# A minibinder against a Bacteroidota DNA starvation/stationary phase protection protein

Target sequence: MNYLGLSRKEMAKTVDLLNDLLSNYHIYYQNLRNYHWNVEGKAFFDLHEQFEALYDDAKLKIDEIAERILTLRLRPVSKMSAYLERAEIKEAEITTNEMAMAETVLDNHRVLIANMREVIRAAGKVEDEGTIDMIGGFLGSLEKASWMLDAWHARKEAHATA

Starting binder sequence: GGEFLRELKEEIYEELREVAEEEPDPEERAALLEVADRIRDTEQLSIPFLVGWAMVLRAFAETTRDEEAAEKLESMAERFRAAARRYLEERR

In silico complex, binder last:
């Protein structure tokens, strides 16, 4: 039992899922940087700025997840190779196709959102309201960001000129 | 600060509703109103949201056939983008 009133045994599942989230966030973060560097053409003004805004936000959330794991008196996964092995999100291929980029980022959002819901459920079983509050905020924020990118993608796709 | 961003959001919401109300195509009008409602309902004004709303509004501006509506949509997008840049500068 640590000074939060939680045991290592009780927190094991929640922290395992937080380490999965941390790993997915690292790959997502790098995919956004890849796209920020490689986006071209008319979408450059919008997607270049949006991908940067998203990866700056991801960087902050990566820190918060790692610090939460430390706060729970456990250790965050800290090696790039371990992130690649654990993550469901895969490294994006290099492309200049803005529609493909948006589709990949939207899929990354789906994976992150699902992982966040798993964390919330596990944290709830052990009354870890601190983790629920933090991840619940991330979830709401990411759902809105996903909607905006999806709206952009849907509008561009619907009005694509042959 | 925060009051400036809140006032900007409200101004753009009202302007976007006016553009939507002038749109004769009911499907296009509904799409514009959905964007307006989402902007109104966003309580937190962060950089990803400001840049994201600018991005969505530019997609509409680029695909709208009414030149006057397109100009208004582009202006709204630039105002959100400019606000995002100011916000980043203030954090320095």
């Amino acid at each position: 039992m640590n000074y939060l009133g939680l045991s290592r045994k009780e927190m094991a599942k929640t922290v395992d899922l937080l380490n999965d989230l941390l790993s997915n966030y690292h790959i997502y973060y790098q995919n956004l940087r890849n796209y920020h560097w490689n986006v071209e053409g008319k979408a450059f003004f919008d997607l270049h700025e949006q991908f940067e805004a998203l990866y700056d936000d991801a960087k902050l959330k990566i820190d918060e997840i790692a610090e939460r794991i430390l706060t729970l008196r456990l250790r965050p996964v800290s090696k790039m190779s371990a992130y690649l092995e654990r993550a469901e999100i895969k490294e994006a291929e290099i492309t200049t196709n803005e529609m493909a980029m948006a589709e990949t980022v939207l899929d990354n959002h789906r994976v992150l959102i699902a992982n966040m819901r798993e964390v919330i459920r596990a944290a709830g079983k052990v009354e870890d309201e601190g983790t629920i509050d933090m991840i619940g905020g991330f979830l709401g924020s990411l759902e809105k960001a996903s909607w905006m990118l999806d709206a952009w993608h849907a509008r561009k796709e619907a009005h694509a000129t042959a | 600060g925060g009051e400036f961003l809140r006032e900007l959001k409200e101004e753009i919401y009202e302007e976007l509703r006016e553009v939507a109300e002038e749109e004769p195509d009911p499907e296009e009008r509904a799409a514009l109103l959905e964007v307006a409602d989402r902007i109104r309902d966003t309580e937190q004004l962060s950089i990803p949201f400001l840049v994201g709303w600018a991005m969505v509004l530019r997609a509409f501006a680029e695909t709208t056939r009414d030149e006057e509506a397109a100009e208004k949509l582009e202006s709204m997008a630039e105002r959100f983008r400019a606000a995002a840049r100011r916000y980043l500068e203030e954090r320095r």

All structures and changes in binding described here came from computation, not from experiment.

## Binder helices 2 and 3

The first candidate carried Val35→Tyr, in binder helix 2, where the valine only grazed target Trp147. Predicted affinity decreased sharply. The tyrosine found no lasting contact with the target, and its ring may have been too large for the space beside Trp147.

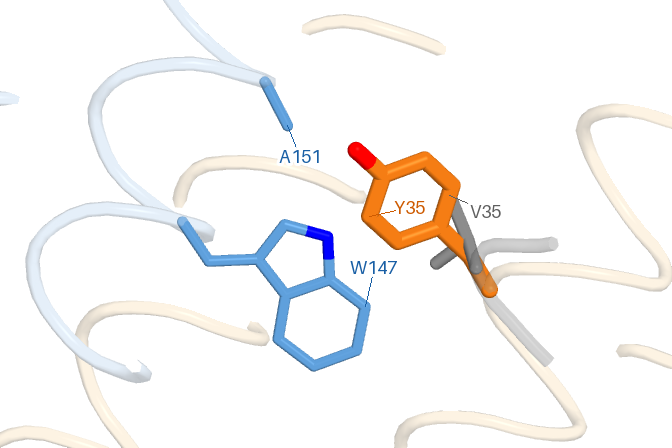
Val35→Tyr near target Trp147 and Ala151, with the old side chain in gray, the new one in orange and target residues in blue. Only one of the repeated predictions is pictured each time, with dashes for its possible hydrogen bonds; the discussion ignores those that don't recur across predictions.

Glu34→Tyr changed the neighboring binder residue, which lay against the same tryptophan. This replacement was predicted to impair binding. Two aromatic rings might seem natural partners, but the tyrosine did not settle on Trp147, so the glutamate's packing was lost with nothing in return.

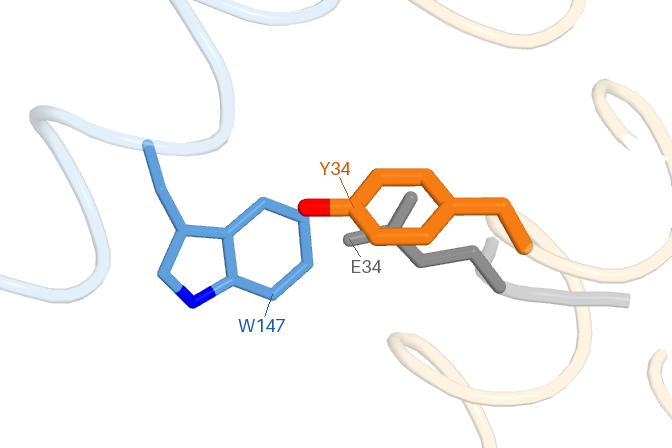
Glu34→Tyr beside target Trp147.

In helix 3, Ile47→Val shortened a side chain that just brushed target Ala53. Predicted affinity increased, and the candidate became the best design so far. The valine touched Ala53 just as lightly, and a salt bridge between binder Arg85 and target Glu49 disappeared, so the contacts offered no explanation for the gain.

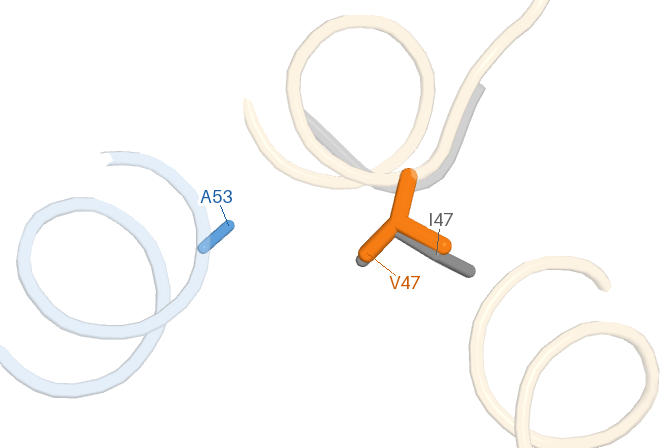
Ile47→Val beside target Ala53.

Glu34→Asp + Val35→His altered both of the helix 2 residues already tried beside target Trp147. The pair was predicted to impair binding severely. Neither new side chain held a contact with the target. Aspartate kept the charge but perhaps lacked the reach, while histidine put another ring at position 35; their separate costs could not be told apart.

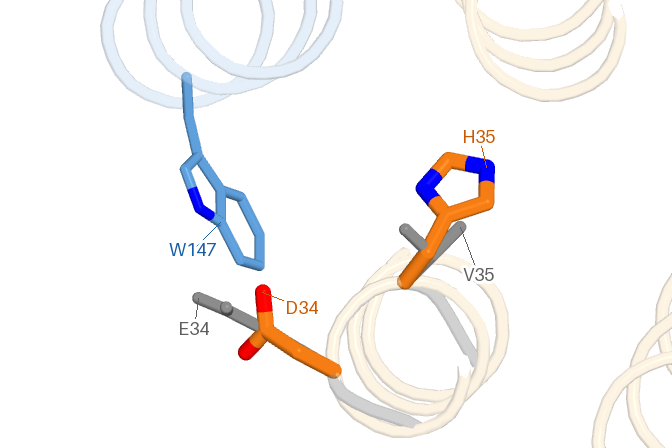
Glu34→Asp + Val35→His beside target Trp147.

Met55→Ser cut back a helix 3 side chain nestled among target Asp46, Gln50, Leu149 and Trp152. Predicted affinity decreased. The serine hydrogen-bonded to Gln50 and the backbone of Asp46, binder Arg58 reached target Phe45, and the Arg85 salt bridge returned, but binder Gly52 lost its backbone hydrogen bond to Gln50. The new contacts probably could not repay the loss of a long, nonpolar side chain filling that pocket.

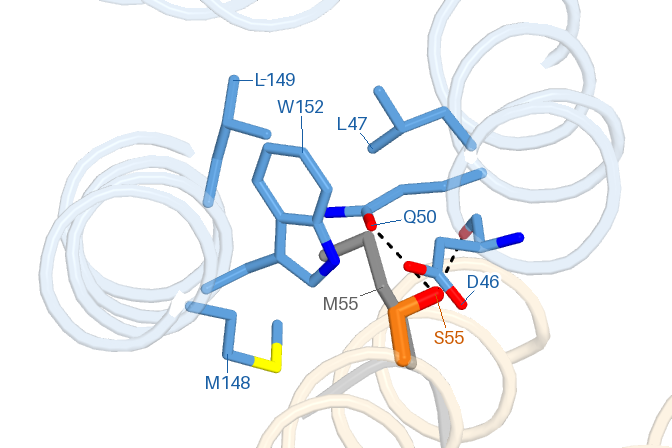
Met55→Ser among target Asp46, Gln50, Leu149 and Trp152.

Arg38→Phe replaced another helix 2 residue that rested on target Trp147. It was predicted to improve binding and joined Val47 in the best design so far. The phenylalanine spread across target Lys144, Trp147 and Met148, and binder Gln44 gained a hydrogen bond to target Ser141. The ring likely covered this largely nonpolar surface better, and it also removed a positive charge from the vicinity of Lys144.

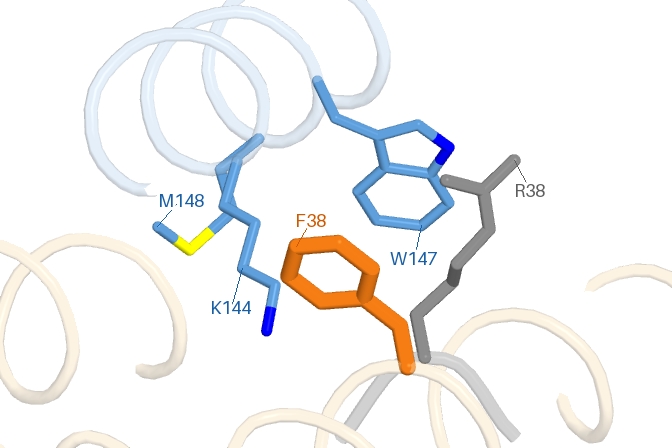
Arg38→Phe against target Lys144, Trp147 and Met148.

## Around target Glu49, and away from the interface

Val51→Arg put a long, charged side chain in helix 3, where valine had leaned on target Glu49 and Gln50. Predicted affinity increased, and Arg51 was carried forward. It lay along Glu49, hydrogen-bonded to that residue's backbone and formed a salt bridge with target Glu52.

Elsewhere, binder Gln44 gained a hydrogen bond to target Lys144, the backbone of binder Pro48 bonded to Gln50, and binder Ala59 met target Trp152. Target Asp46 lost both a salt bridge with binder Arg81 and an unfavorable approach by binder Glu62. A hydrogen-bonding side chain plausibly suited this polar patch better than valine.

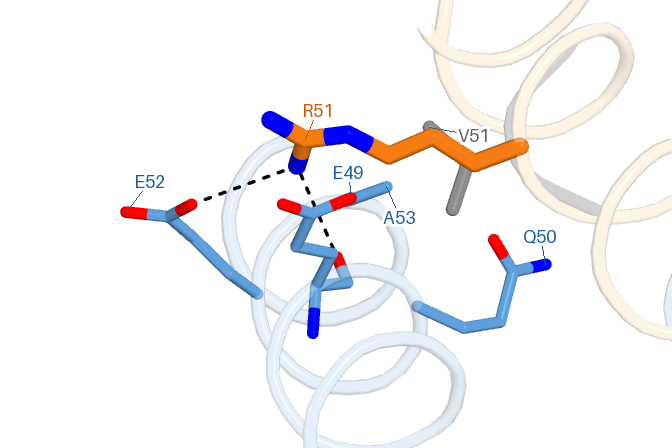
Val51→Arg near target Glu49, Gln50 and Glu52.

Glu14→Arg reversed a charge in binder helix 1, at a position with no sustained target contact. Predicted affinity was essentially unchanged, and the replacement was not kept. The arginine also stayed clear of the target, presumably too distant to matter.

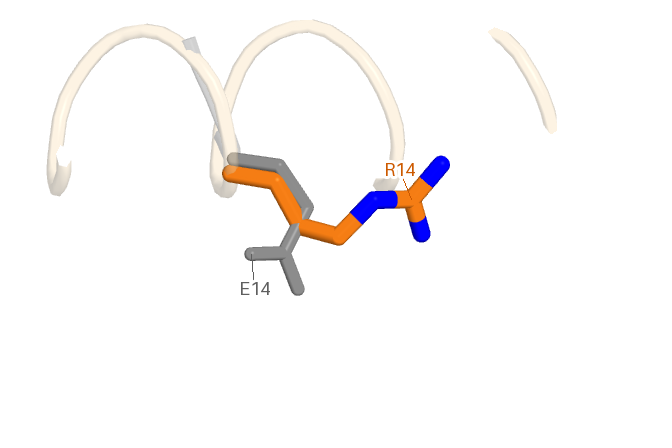
Glu14→Arg, with no target residue close enough to be drawn.

The next candidate combined Gln44→Arg + Arg51→Ile. The glutamine, in the loop before helix 3, had been hydrogen-bonding to target Ser141 and Lys144, while Arg51 engaged Glu49 and Glu52. Together the replacements were predicted to impair binding.

Arg44 made no stable contact, and Ile51 offered only packing, against target Glu49, Gln50 and Ala53. The Pro48 backbone bond was lost and Glu62 again approached Asp46, although Arg81 regained its salt bridge there and binder Thr42 touched Lys144. Losing polar contacts at both sites was a likely cause, but neither replacement was tested alone.

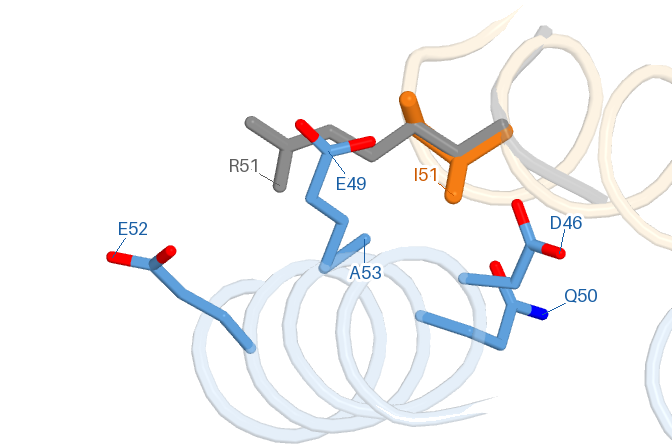
Arg51→Ile near target Glu49, Gln50 and Ala53.

Arg51→Thr, on its own, exchanged the partner of target Glu49 and Glu52 for a small polar residue. Predicted affinity held about level, and arginine stayed. Threonine hydrogen-bonded to Gln50 instead and Pro48 reached target Asp57, while the Gln44 bond to Lys144 and the Ala59 contact with Trp152 lapsed and Glu62 neared Asp46. The salt bridge therefore seemed dispensable when another polar contact took its place.

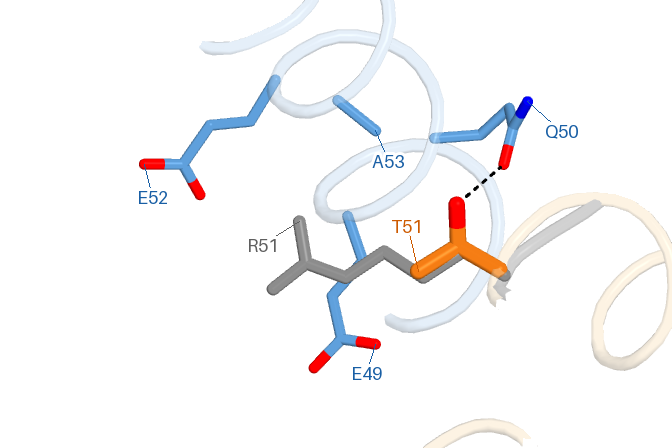
Arg51→Thr near target Glu49, Gln50 and Glu52.

## The rim at target Trp147, Arg155 and Lys156

Glu34→Phe + Glu62→Ala removed two binder acids, the first lying on target Trp147 and the second, in helix 3, paired with target Lys156. The result was a large decrease in predicted affinity. Phe34 did rest on the tryptophan, but Ala62 made no contact, and Gln44 lost its bond to Lys144. The broken salt bridge may have contributed, yet tyrosine alone had already been costly at position 34, so the loss could not be assigned to Ala62.

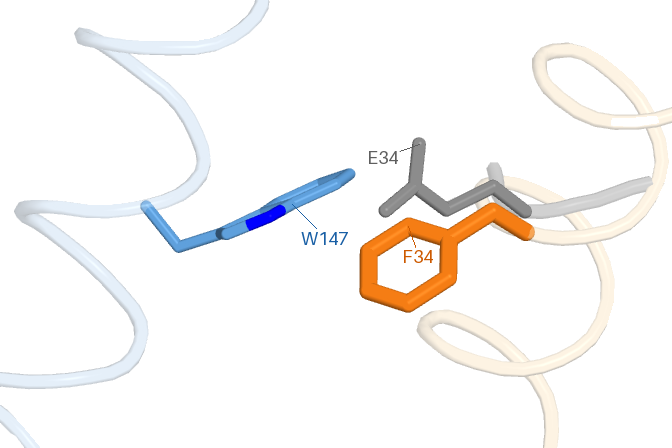
Glu34→Phe beside target Trp147.

Ala31→Gln lengthened a helix 2 residue that had no regular partner on the target. It was predicted to have little effect on binding and was not retained. The glutamine hydrogen-bonded to target Arg155, as did the backbone of binder Thr63. Such bonds, if exposed, may gain little over the bonds to water they displace.

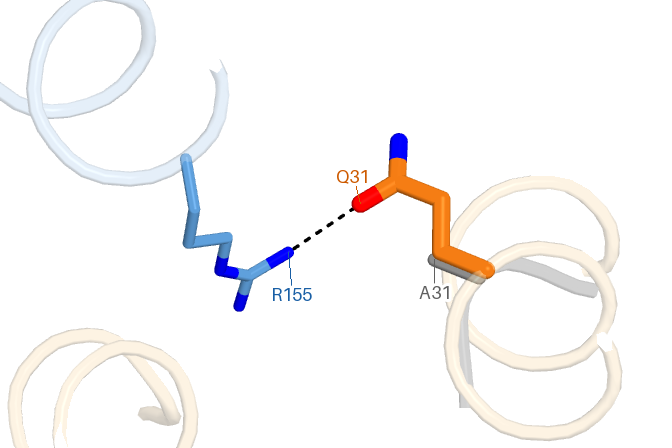
Ala31→Gln beside target Arg155.

Phe60→Tyr added a hydroxyl to a helix 3 ring that sat against target Arg155. Predicted affinity hardly moved, so phenylalanine remained. Tyrosine made the same contact, suggesting that the ring did the work and the hydroxyl was merely tolerated.

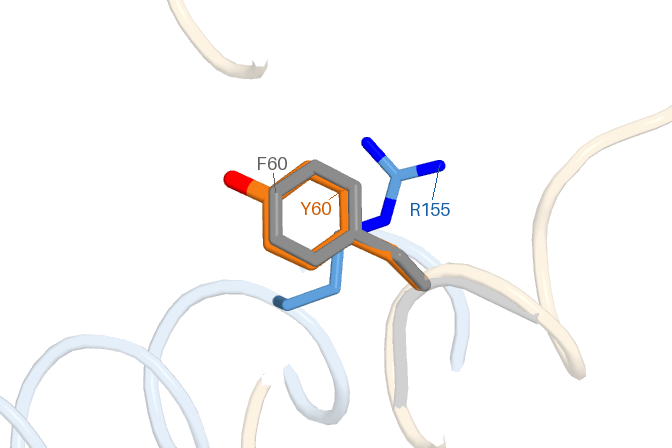
Phe60→Tyr against target Arg155.

## Helix 3 and its neighbors

Glu22→Ala + Pro48→Val changed a helix 1 residue away from the target and a proline near the start of helix 3, which touched target Ala53 and bonded to Gln50 through its backbone. Predicted affinity increased, and both replacements entered the best design so far. Val48 kept the proline's contacts and also reached target Leu54, whereas Ala22 touched nothing on the target. The added hydrophobic packing was the more obvious explanation, though no candidate separated the two changes.

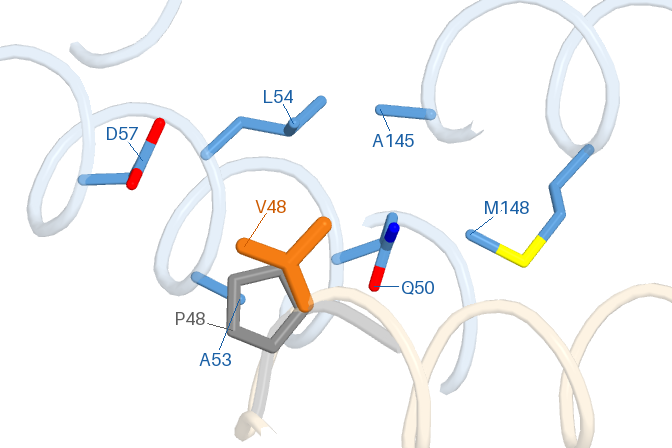
Pro48→Val near target Gln50, Ala53 and Leu54.

Arg51→Thr was then tried in this background, where the arginine formed salt bridges with both target Glu49 and Glu52. Once more, no appreciable change in binding was predicted, and Arg51 was retained. Threonine again bonded to Gln50 and Glu62 drew close to Asp46, supporting the idea that position 51 had more than one workable polar solution.

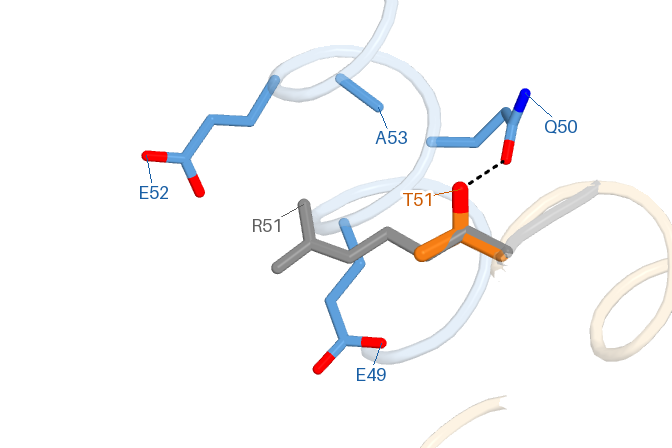
Arg51→Thr in the Val48 background, near target Glu49, Gln50 and Glu52.

Phe49→Trp enlarged the binder ring that lay on target Ser141, Lys144 and Met148. This was predicted to impair binding. Tryptophan kept those partners and added target Ala145, but Gln44 lost its bond to Lys144 and Val48 slipped off Leu54. The larger ring seemed to gain its contact at its neighbors' expense.

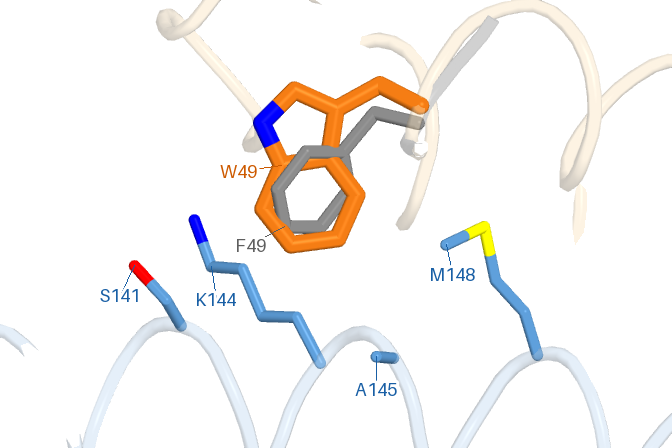
Phe49→Trp against target Ser141, Lys144, Ala145 and Met148.

Val48→Gly + Arg81→Trp replaced the valine on target Ala53 and Leu54 and a helix 4 arginine salt-bridged to target Glu49. Predicted affinity decreased. Glycine preserved only the backbone bond to Gln50, while tryptophan lay against target Asp46 and Glu49 and hydrogen-bonded to the former. Lost packing, glycine's poor helix propensity and the missing charge pair could each have contributed.

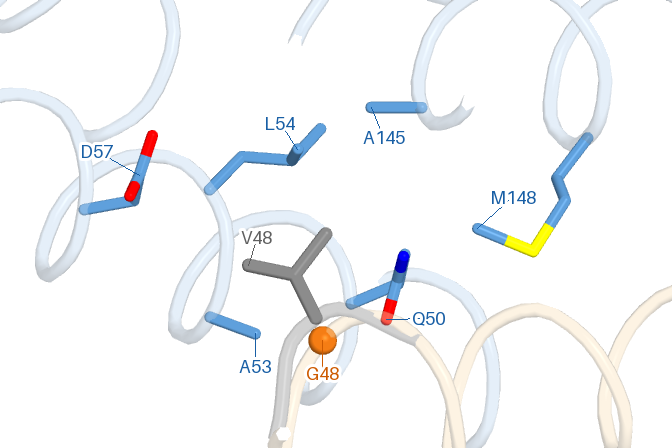
Val48→Gly near target Gln50, Ala53 and Leu54.

Gln44→Tyr + Val56→Tyr changed the loop residue bonded to target Ser141 and Lys144 and a helix 3 valine seated on target Met148 and Ala151. The combination was predicted to impair binding. Tyr44 had no lasting contact. Tyr56 additionally reached Trp152, but binder Met55, Ala59 and Arg81 lost their packing on target Leu149, Arg155 and Glu49, respectively. Crowding at position 56, the missing loop hydrogen bonds, or both may have been responsible.

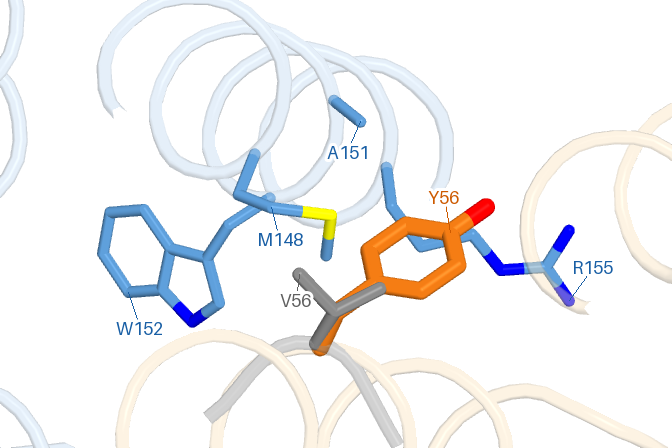
Val56→Tyr near target Met148, Ala151 and Trp152.

## The whole interface

The best design overall carried Glu22→Ala + Arg38→Phe + Ile47→Val + Pro48→Val + Val51→Arg. Its predicted affinity was far higher than that of the starting design, and its interface was modelled with confidence.

Final binder sequence: GGEFLRELKEEIYEELREVAEAEPDPEERAALLEVADFIRDTEQLSVVFLRGWAMVLRAFAETTRDEEAAEKLESMAERFRAAARRYLEERR

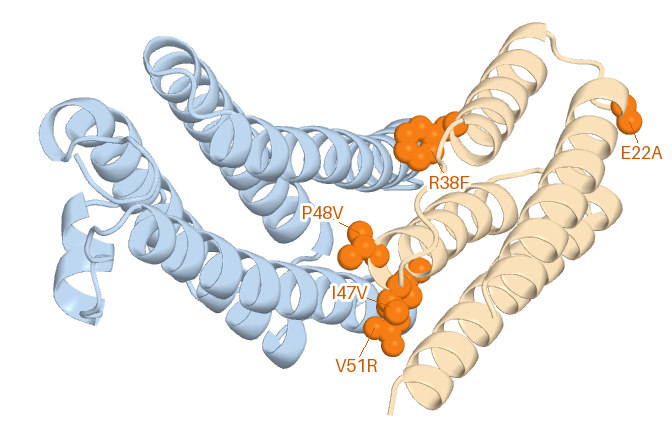
The final complex, with the target in pale blue, the binder in pale orange and side chains that differ from the start as orange spheres.

The predictions favored a closely fitted hydrophobic core, supplied mainly by binder helix 3. Met55 filled the pocket by target Leu149 and Trp152, while binder Phe49, Trp53 and Val56 gathered around target Met148. From helix 2, a phenylalanine at 38 suited the surface of target Lys144, Trp147 and Met148. Valine was favored at binder position 47, for unclear reasons, and probably at 48, against target Ala53 and Leu54.

Around that core, the models favored polar partners. Binder position 51 did equally well with arginine or threonine, and binder Arg58 and Arg81 paired with target Asp46 and Glu49. On the basic side, binder Glu28 and Glu62 paired with target Arg155 and Lys156, and either phenylalanine or tyrosine served at 60. Binder Gln44, bonded to target Ser141 and Lys144, looked worth keeping, although it was only ever replaced in combination.

The predictions argued against disturbing binder Glu34 and Val35, shrinking Met55 to serine, or enlarging Phe49 to tryptophan. Candidates with glycine at 48 or tyrosine at 56 also fared worse, though each carried another change. Extra hydrogen bonds to target Arg155 brought no clear predicted benefit, and a new contact was a poor bargain when it came with the loss of existing packing.